# Mutating a minibinder against a YbjN domain-containing protein

The target is a YbjN domain-containing protein from a Bacteroidota bacterium.

Target sequence: MKRAIREQLTQAIQRYLDRRQLKYKVDSDGDFHLLVGFAEVPIQARMLILREGQQGEILSVVVRFEGGYTFSEEEAARKANEWNVLRRWPRIYWRDGHFYGDFHLDCEAGISQRLIELMLHRVLLGSLQFILYLKEHQAEKSRQADSRGVTVPSLSSDWGEELAEQAIAQLFKMLGDKDPLIHH

Starting binder sequence: MKKELVYIITSAEEWDGDEITIYLVAAIWRDENGKLSVTLLDPEVTTKMTEDKEELREKLRKKVEEML

Predicted structure:
Amino acid sequence: MKRAIREQLTQAIQRYLDRRQLKYKVDSDGDFHLLVGFAEVPIQARMLILREGQQGEILSVVVRFEGGYTFSEEEAARKANEWNVLRRWPRIYWRDGHFYGDFHLDCEAGISQRLIELMLHRVLLGSLQFILYLKEHQAEKSRQADSRGVTVPSLSSDWGEELAEQAIAQLFKMLGDKDPLIHH
Amino acid sequence: MKKELVYIITSAEEWDGDEITIYLVAAIWRDENGKLSVTLLDPEVTTKMTEDKEELREKLRKKVEEML
């Protein structure tokens, strides 16, 4: 019975967000809006989670990365391609002066609550990782622009993508104790 | 033992007025040996959309550090 597809997907999204204690708003179309990031990084991920398709059967996540980064079109395209080669989620692209991420899952064959929550979690974590990826790139540009050769101890190496990934993975493990996909 | 606060993961609601509510999701710490740890957080902060970002950041960090 297809009456449940749009409603099932809506409930799965809300259940995930609530279990992760993420703040969100629902607009008049039923789409979920949230802003996530790090207090320390002037780049934030504005996430839109929506049900697309004629029956609301497509889970779509669209992310706009907002904040303090500056890229030429060529530089941005190269950075997005580098990310897309290394990471499965989200897909990254550049448009109208911003990096965007997206992910789409066609649930026409049915809804798995476990799969929906897992994929939403993957995209959320990937978006946070992309913020740190951009932060590291901006730090490298600043060092290269310093033609005077002033050497400052690199604090950015302690905050690099690898260290941030470890912290995010630890956060995922801690939150996973409340995840319905992990038995306790 | 001394820990350094390195990141605060935040979540926020959509913002139709001049205010935003920022939820503090988790703090990431580093100890003297470079080992990372995570503290889950619960507090929220309501502020104006026009608040100075550096002042807001310091306010959030102070709030988290008070939890130790």

Every structure described here, and every gain, loss or lack of change, is computed rather than measured.

## A12W

A12, in the binder's first strand, rests against target L35 and shares a backbone hydrogen bond with it. With tryptophan here, predicted affinity increases, and the mutant becomes the working design.

W12 keeps the hydrogen bond and spreads over target K23, K25, H33, L34 and L35, so the ring probably helps by burying more surface. Binder E14 also switches its salt bridge from target R46 to K25.

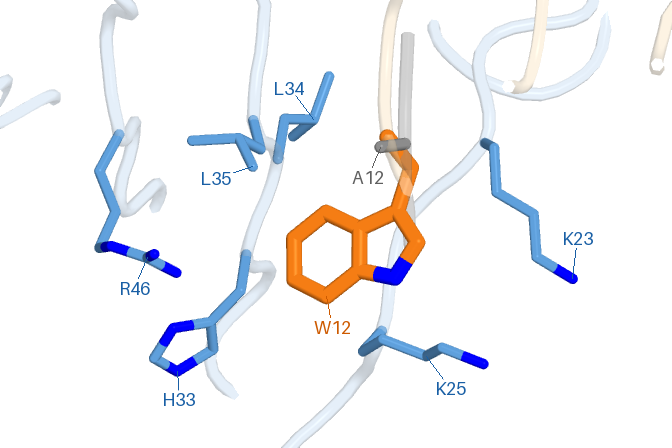
A12W, with the old side chain in gray, the new one in orange, and target K23, K25, H33, L34, L35 and R46 in blue. The close-ups each come from a single predicted structure, whose polar contacts are dashed; the description keeps to bonds found in a majority of the models.

## T10L and S11Q

In the same strand, T10 hydrogen-bonds to target G37, while S11 touches target L22 and bonds to the backbones of K23 and L35. Predicted affinity is essentially unchanged by T10L with S11Q, and neither is kept.

L10 reaches target A39 and Q11 reaches V36, but binder W12 trades target K23, K25 and H33 for V36, G37 and Q44. The gains and losses may cancel.

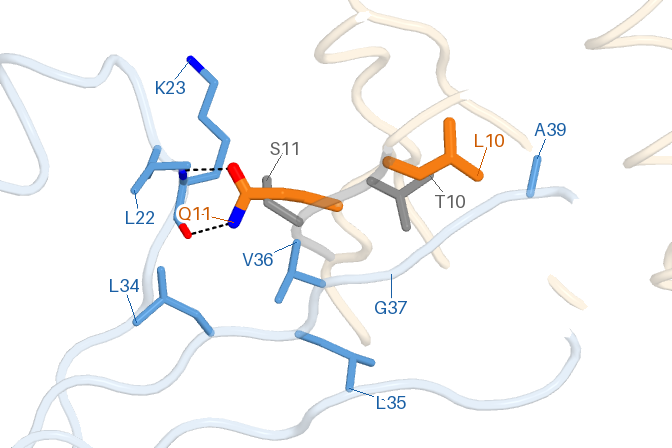
T10L and S11Q beside target L22, K23, V36, G37 and A39.

## S11Q and L41P

This mutant changes S11, which contacts target L22, K23 and L35, and L41, a loop residue with no lasting target contact. The modelled interface deteriorates.

Q11 again adds target V36, and binder W12 again leaves target K23, K25 and H33. P41 forms no stable contact either. Proline might strain the binder's loop, but its effect is not isolated.

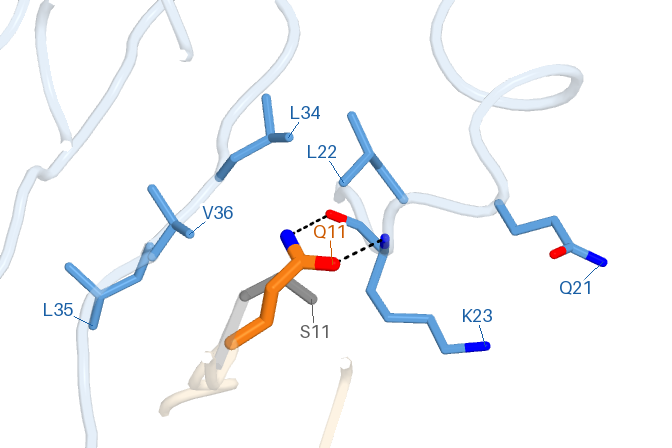
S11Q among target L22, K23, L35 and V36.

## T10L

Here T10L stands alone, removing the hydroxyl that bonds to the backbone of target G37. Predicted affinity stays about level, so the working design still carries only A12W.

Leucine retains the main-chain bond to G37 and lies against target F38 and A39, while binder W12 loses target K23 and K25. New nonpolar packing seems to roughly repay what is given up.

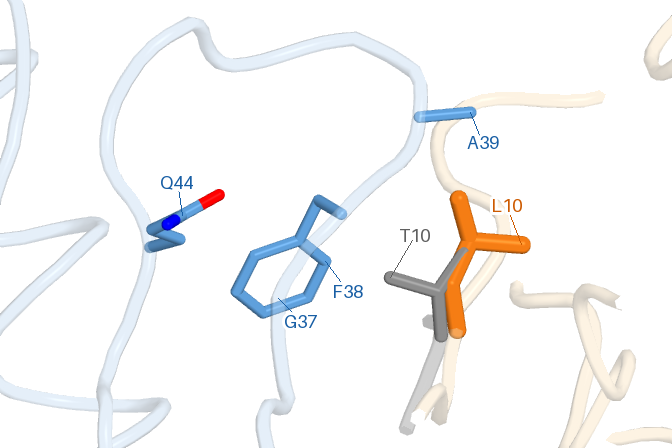
T10L near target G37, F38, A39 and Q44.

## V6S and W12V

V6, early in the first strand, only grazes target E40 and L163, whereas W12 covers target K23, K25 and H33 through L35. Replacing them with serine and valine is predicted to impair binding.

S6 meets target W159, and V12 holds only L35. Binder S11 also loses its contact with target L22 and its backbone bond to L35. A plausible reading is that the large ring is gone and the small neighboring serine cannot compensate.

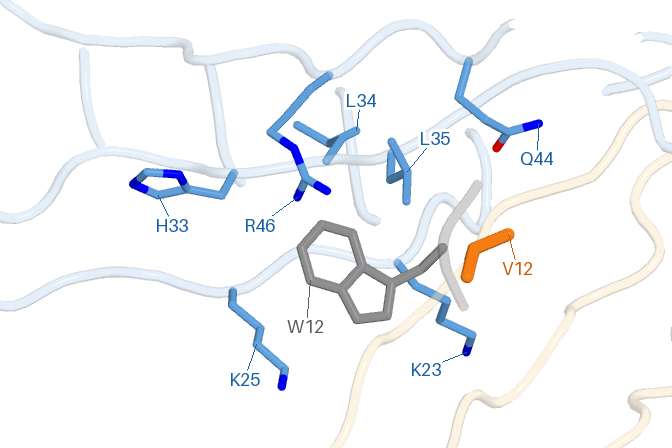
W12V with target K23, K25, H33, L34 and L35.

## L24F and R57K

L24, in the second strand, brushes target Q21, and R57, in the binder's helix, leans on target E40. With L24F and R57K, predicted affinity is far lower.

The mutant cannot be placed reliably on the target, so no contacts explain the loss. The larger phenylalanine might disturb the binder's own packing, but either mutation could be responsible.

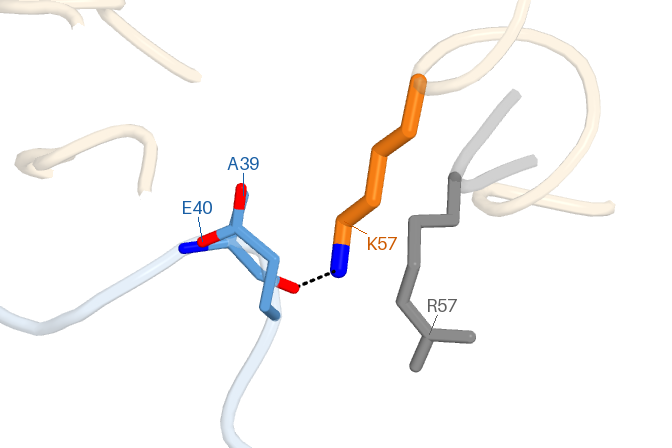
R57K beside target A39 and E40.

## V6S, S11Q and W12V

V6S and W12V return, now with S11Q. In the working design, V6 skims target E40 and L163, S11 contacts L22, K23 and L35, and W12 spans the target patch around K25 and L35. The modelled interface improves, and all three mutations are carried forward.

S6 touches target W159, V12 holds L35, and Q11 lies across L22, K23 and V36 while bonding to the K23 backbone. Binder E14 regains its salt bridge with target R46. Only S11Q separates this mutant from the V6S and W12V pair, so glutamine makes the difference in this setting. It may have brought no benefit earlier because it displaced the bulky W12.

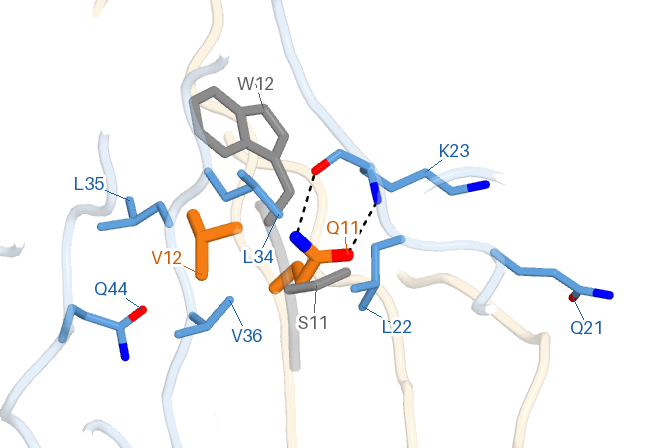
S11Q and W12V against target L22, K23, L35 and V36.

## E14R

E14, late in the first strand, touches target L35 and pairs with R46. When arginine reverses its charge, predicted affinity decreases.

R14 makes only a glancing contact with target K25. The salt bridge is gone, and a positive side chain is probably unwelcome near the target's R46 and K25.

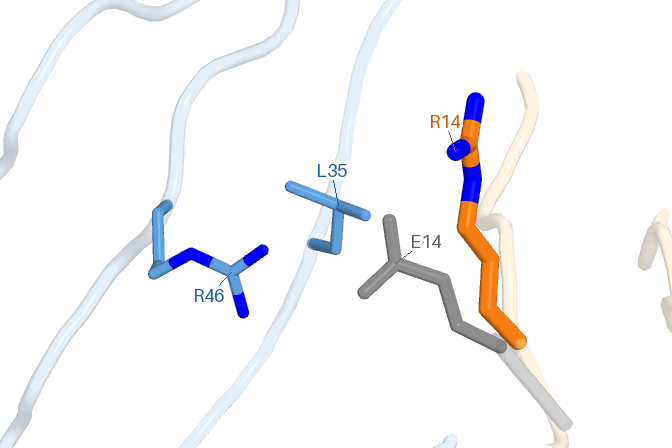
E14R near target L35 and R46.

## E13K, Y23F and R61K

First-strand E13 lies against target K25, second-strand Y23 lies against target K23, and R61 in the helix forms a salt bridge with target E40. Together, E13K, Y23F and R61K are predicted to impair binding severely.

No dependable bound structure emerges. K13 would put positive charge beside the target's lysines, but the missing tyrosine hydroxyl or the shorter reach of K61 could also matter.

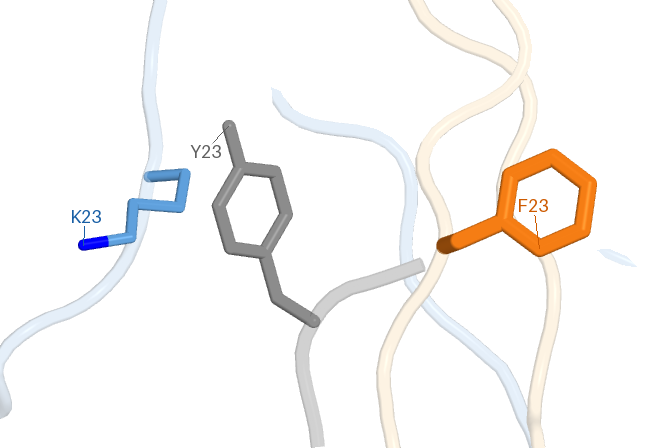
Y23F beside target K23, with the mutant laid onto the working design's pose.

## Q11W

Q11 fits against target L22, K23 and V36 and hydrogen-bonds to the K23 backbone. On mutation to tryptophan, the modelled interface deteriorates sharply.

W11 touches the same residues but lacks the hydrogen bond, which both serine and glutamine supply. This suggests that the site needs a well-placed polar group more than it needs bulk.

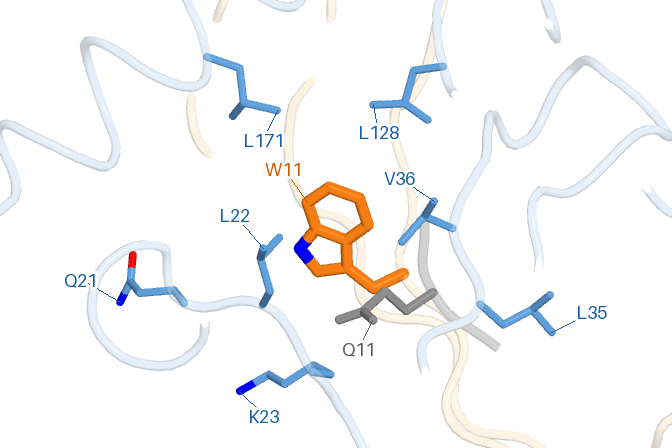
Q11W among target L22, K23, V36 and L171.

## Y7M and E13Q

Both mutations fall in the first strand, where Y7 contacts target F38, E40, L132 and L163 and hydrogen-bonds to K135, and E13 touches target K25. Predicted affinity is higher with Y7M and E13Q, which join the working design.

M7 settles against target F38, E40, L132 and W159, a largely nonpolar site that may suit a flexible, hydrophobic chain. Q13 contacts target K23 and K25 and bonds to the Y24 backbone, perhaps because an amide can donate a hydrogen bond where a carboxylate cannot. The credit cannot be divided between them.

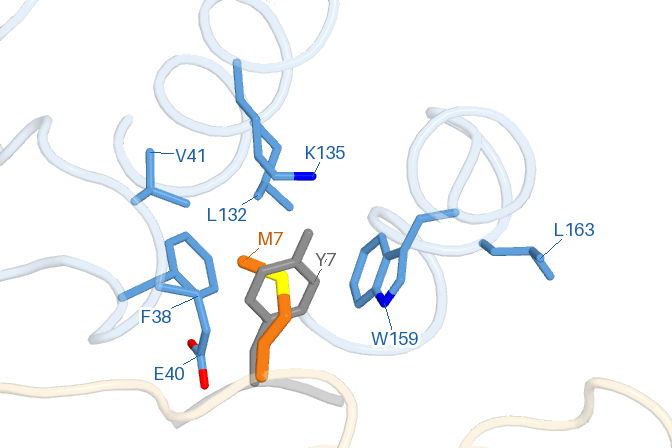
Y7M among target F38, E40, L132, K135 and W159.

## M7R

Arginine now replaces M7, whose neighbors are target F38, E40, L132 and W159. Predicted affinity decreases steeply.

R7 still reaches F38, E40 and L132, but its charge sits close to target K135. The binder shifts, breaking the bond from its Q13 to target Y24 and the salt bridge from its R61 to target E40. Repulsion and the cost of placing charge among nonpolar residues are the likely causes.

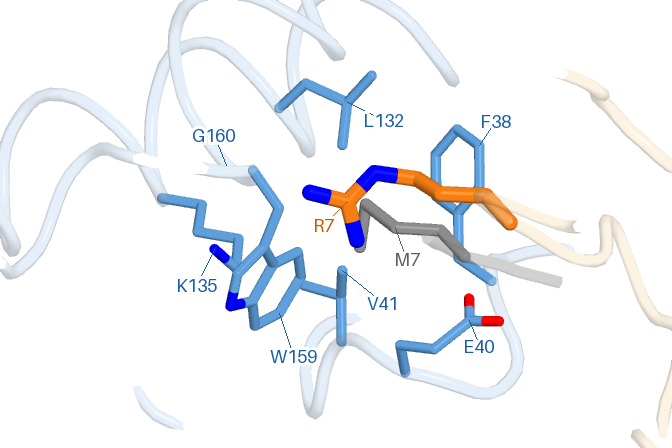
M7R with target F38, E40, L132, K135 and W159.

## V38I and R61M

Binder V38, in the third strand, nestles against Q170, L171 and M174 of a target helix, while binder R61 pairs with target E40. The mutant with V38I and R61M has much lower predicted affinity.

I38 retains only Q170, M61 scarcely reaches E40, and binder M7 loses E40 too. Methionine cannot form the salt bridge, and isoleucine may fit the helix poorly, so both could contribute.

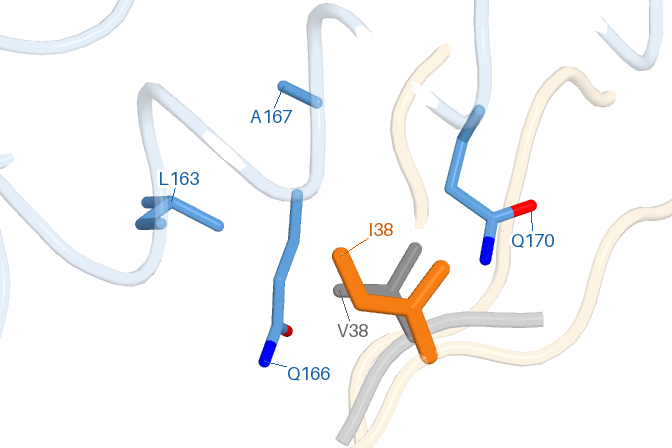
V38I near target L163, A167 and Q170, with the old binder laid onto the new pose.

## T10L and P43Y

T10 shares a backbone bond with target G37 and touches A39, while P43, in the fourth strand, has no persistent target contact. The combination of T10L and P43Y is predicted to improve binding, and the working design takes both.

L10 keeps the backbone bond and covers target G37, F38 and A39, and binder R57 gains contact with A39. Y43 makes no regular contact. Since T10L alone was neutral earlier, the gain may reflect leucine's changed neighbors, an indirect effect of Y43, or both.

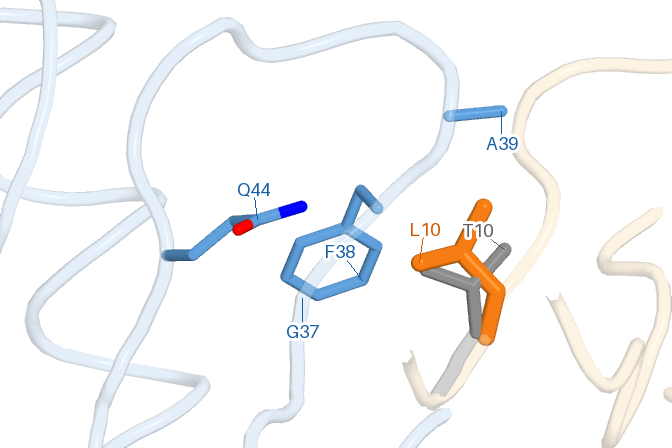
T10L against target G37, F38 and A39.

## I9T and L10I

I9 touches both target F38 and L171, and L10 lies along target G37 through A39. With threonine at 9 and isoleucine at 10, the modelled interface deteriorates greatly.

The binder's placement becomes too uncertain to read contacts from. Threonine plausibly weakens a hydrophobic link between the target's strand and helix, although the different branching of I10 may also count.

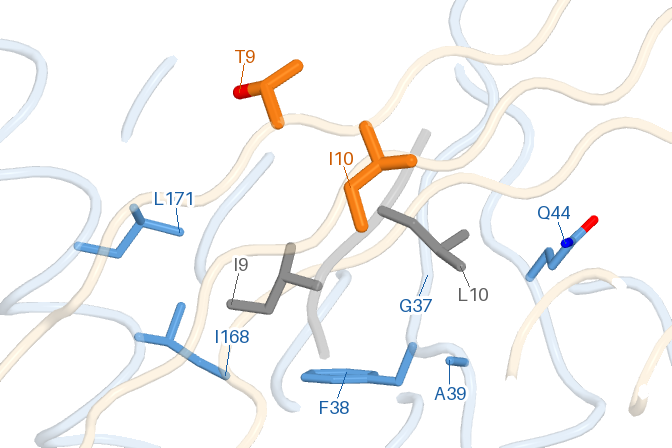
I9T and L10I near target G37, F38, A39 and L171, with the mutant laid onto the working design's pose.

## I8F

I8 rests on target A39, and its backbone hydrogen-bonds to A39 and E40. Phenylalanine in its place brings a large decrease in predicted affinity.

F8 preserves those interactions and adds packing with E40, while binder L10 loses target F38. The ring may crowd its neighbors, but the contacts do not account for so large an effect.

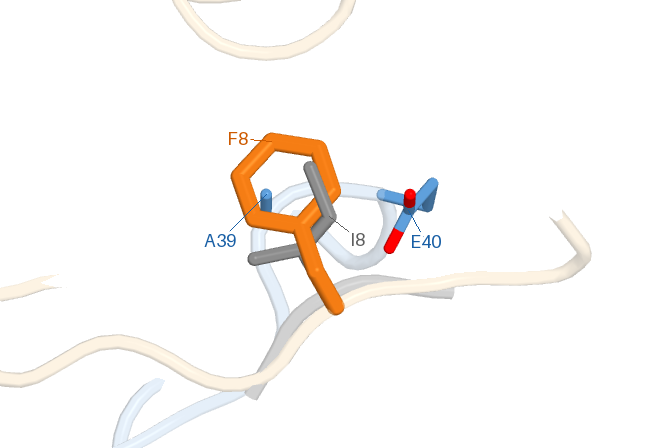
I8F beside target A39 and E40.

## L10F and Q13A

L10 covers target G37, F38 and A39, and Q13 contacts target K23 and K25 while bonding to the Y24 backbone. Predicted affinity is far lower after L10F and Q13A.

F10 reaches the same residues as leucine, whereas A13 no longer engages the target and binder W15 loses target K25. Loosening this end of the strand is a likely explanation, though a cost from the larger F10 cannot be excluded.

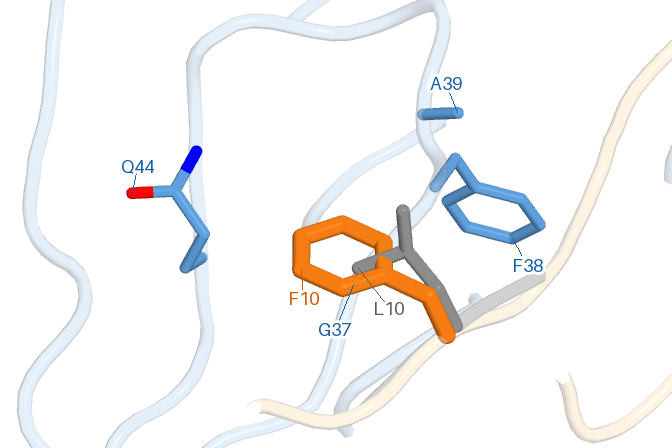
L10F near target G37, F38, A39 and Q44.

## The resulting design and what the predictions favor

The best design overall is the one made by adding T10L and P43Y. Relative to the start it carries V6S, Y7M, T10L, S11Q, A12V, E13Q and P43Y. Its predicted affinity is far higher, and its interface is modelled with confidence.

Final binder sequence: MKKELSMIILQVQEWDGDEITIYLVAAIWRDENGKLSVTLLDYEVTTKMTEDKEELREKLRKKVEEML

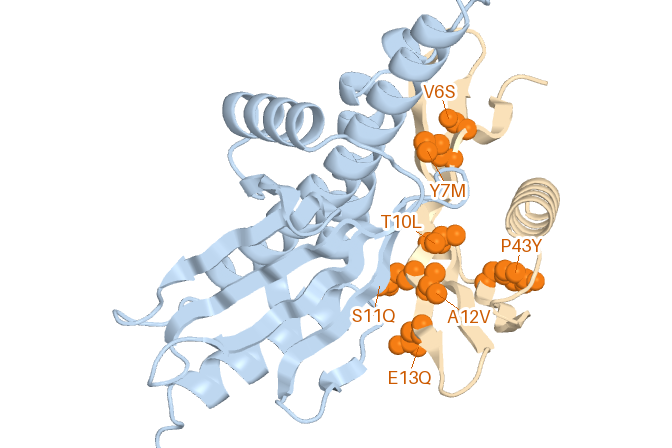
The whole final complex, with the target in pale blue, the binder in pale orange and the side chains that differ from the start as orange spheres.

The predictions favor a binder whose first strand pairs with a target strand, through backbone bonds from positions 8, 10 and 12 to target A39, G37 and L35. Medium-sized hydrophobic side chains suit positions 7 to 10, with M7, I9 and L10 gathered around target F38 and I8 on A39. Farther along, the preference turns polar: Q11 and Q13 bond to the target backbone at K23 and Y24, and E14 pairs with target R46. Positions 11 and 12 are best chosen together, since glutamine's benefit appears beside valine and not beside tryptophan.

Beyond that strand, the models place nonpolar binder residues V25, A26, I28, L36, V38 and L40 against the helical target surface around A167, L171 and M174, and keep binder R61 paired with target E40.

The predictions argue against arginine at 7 or 14, phenylalanine at 8 and tryptophan at 11. With less certainty, because these mutations came in combinations, they also disfavor a polar residue at 9, alanine or lysine at 13, a larger side chain at 38 and replacing the arginine at 61.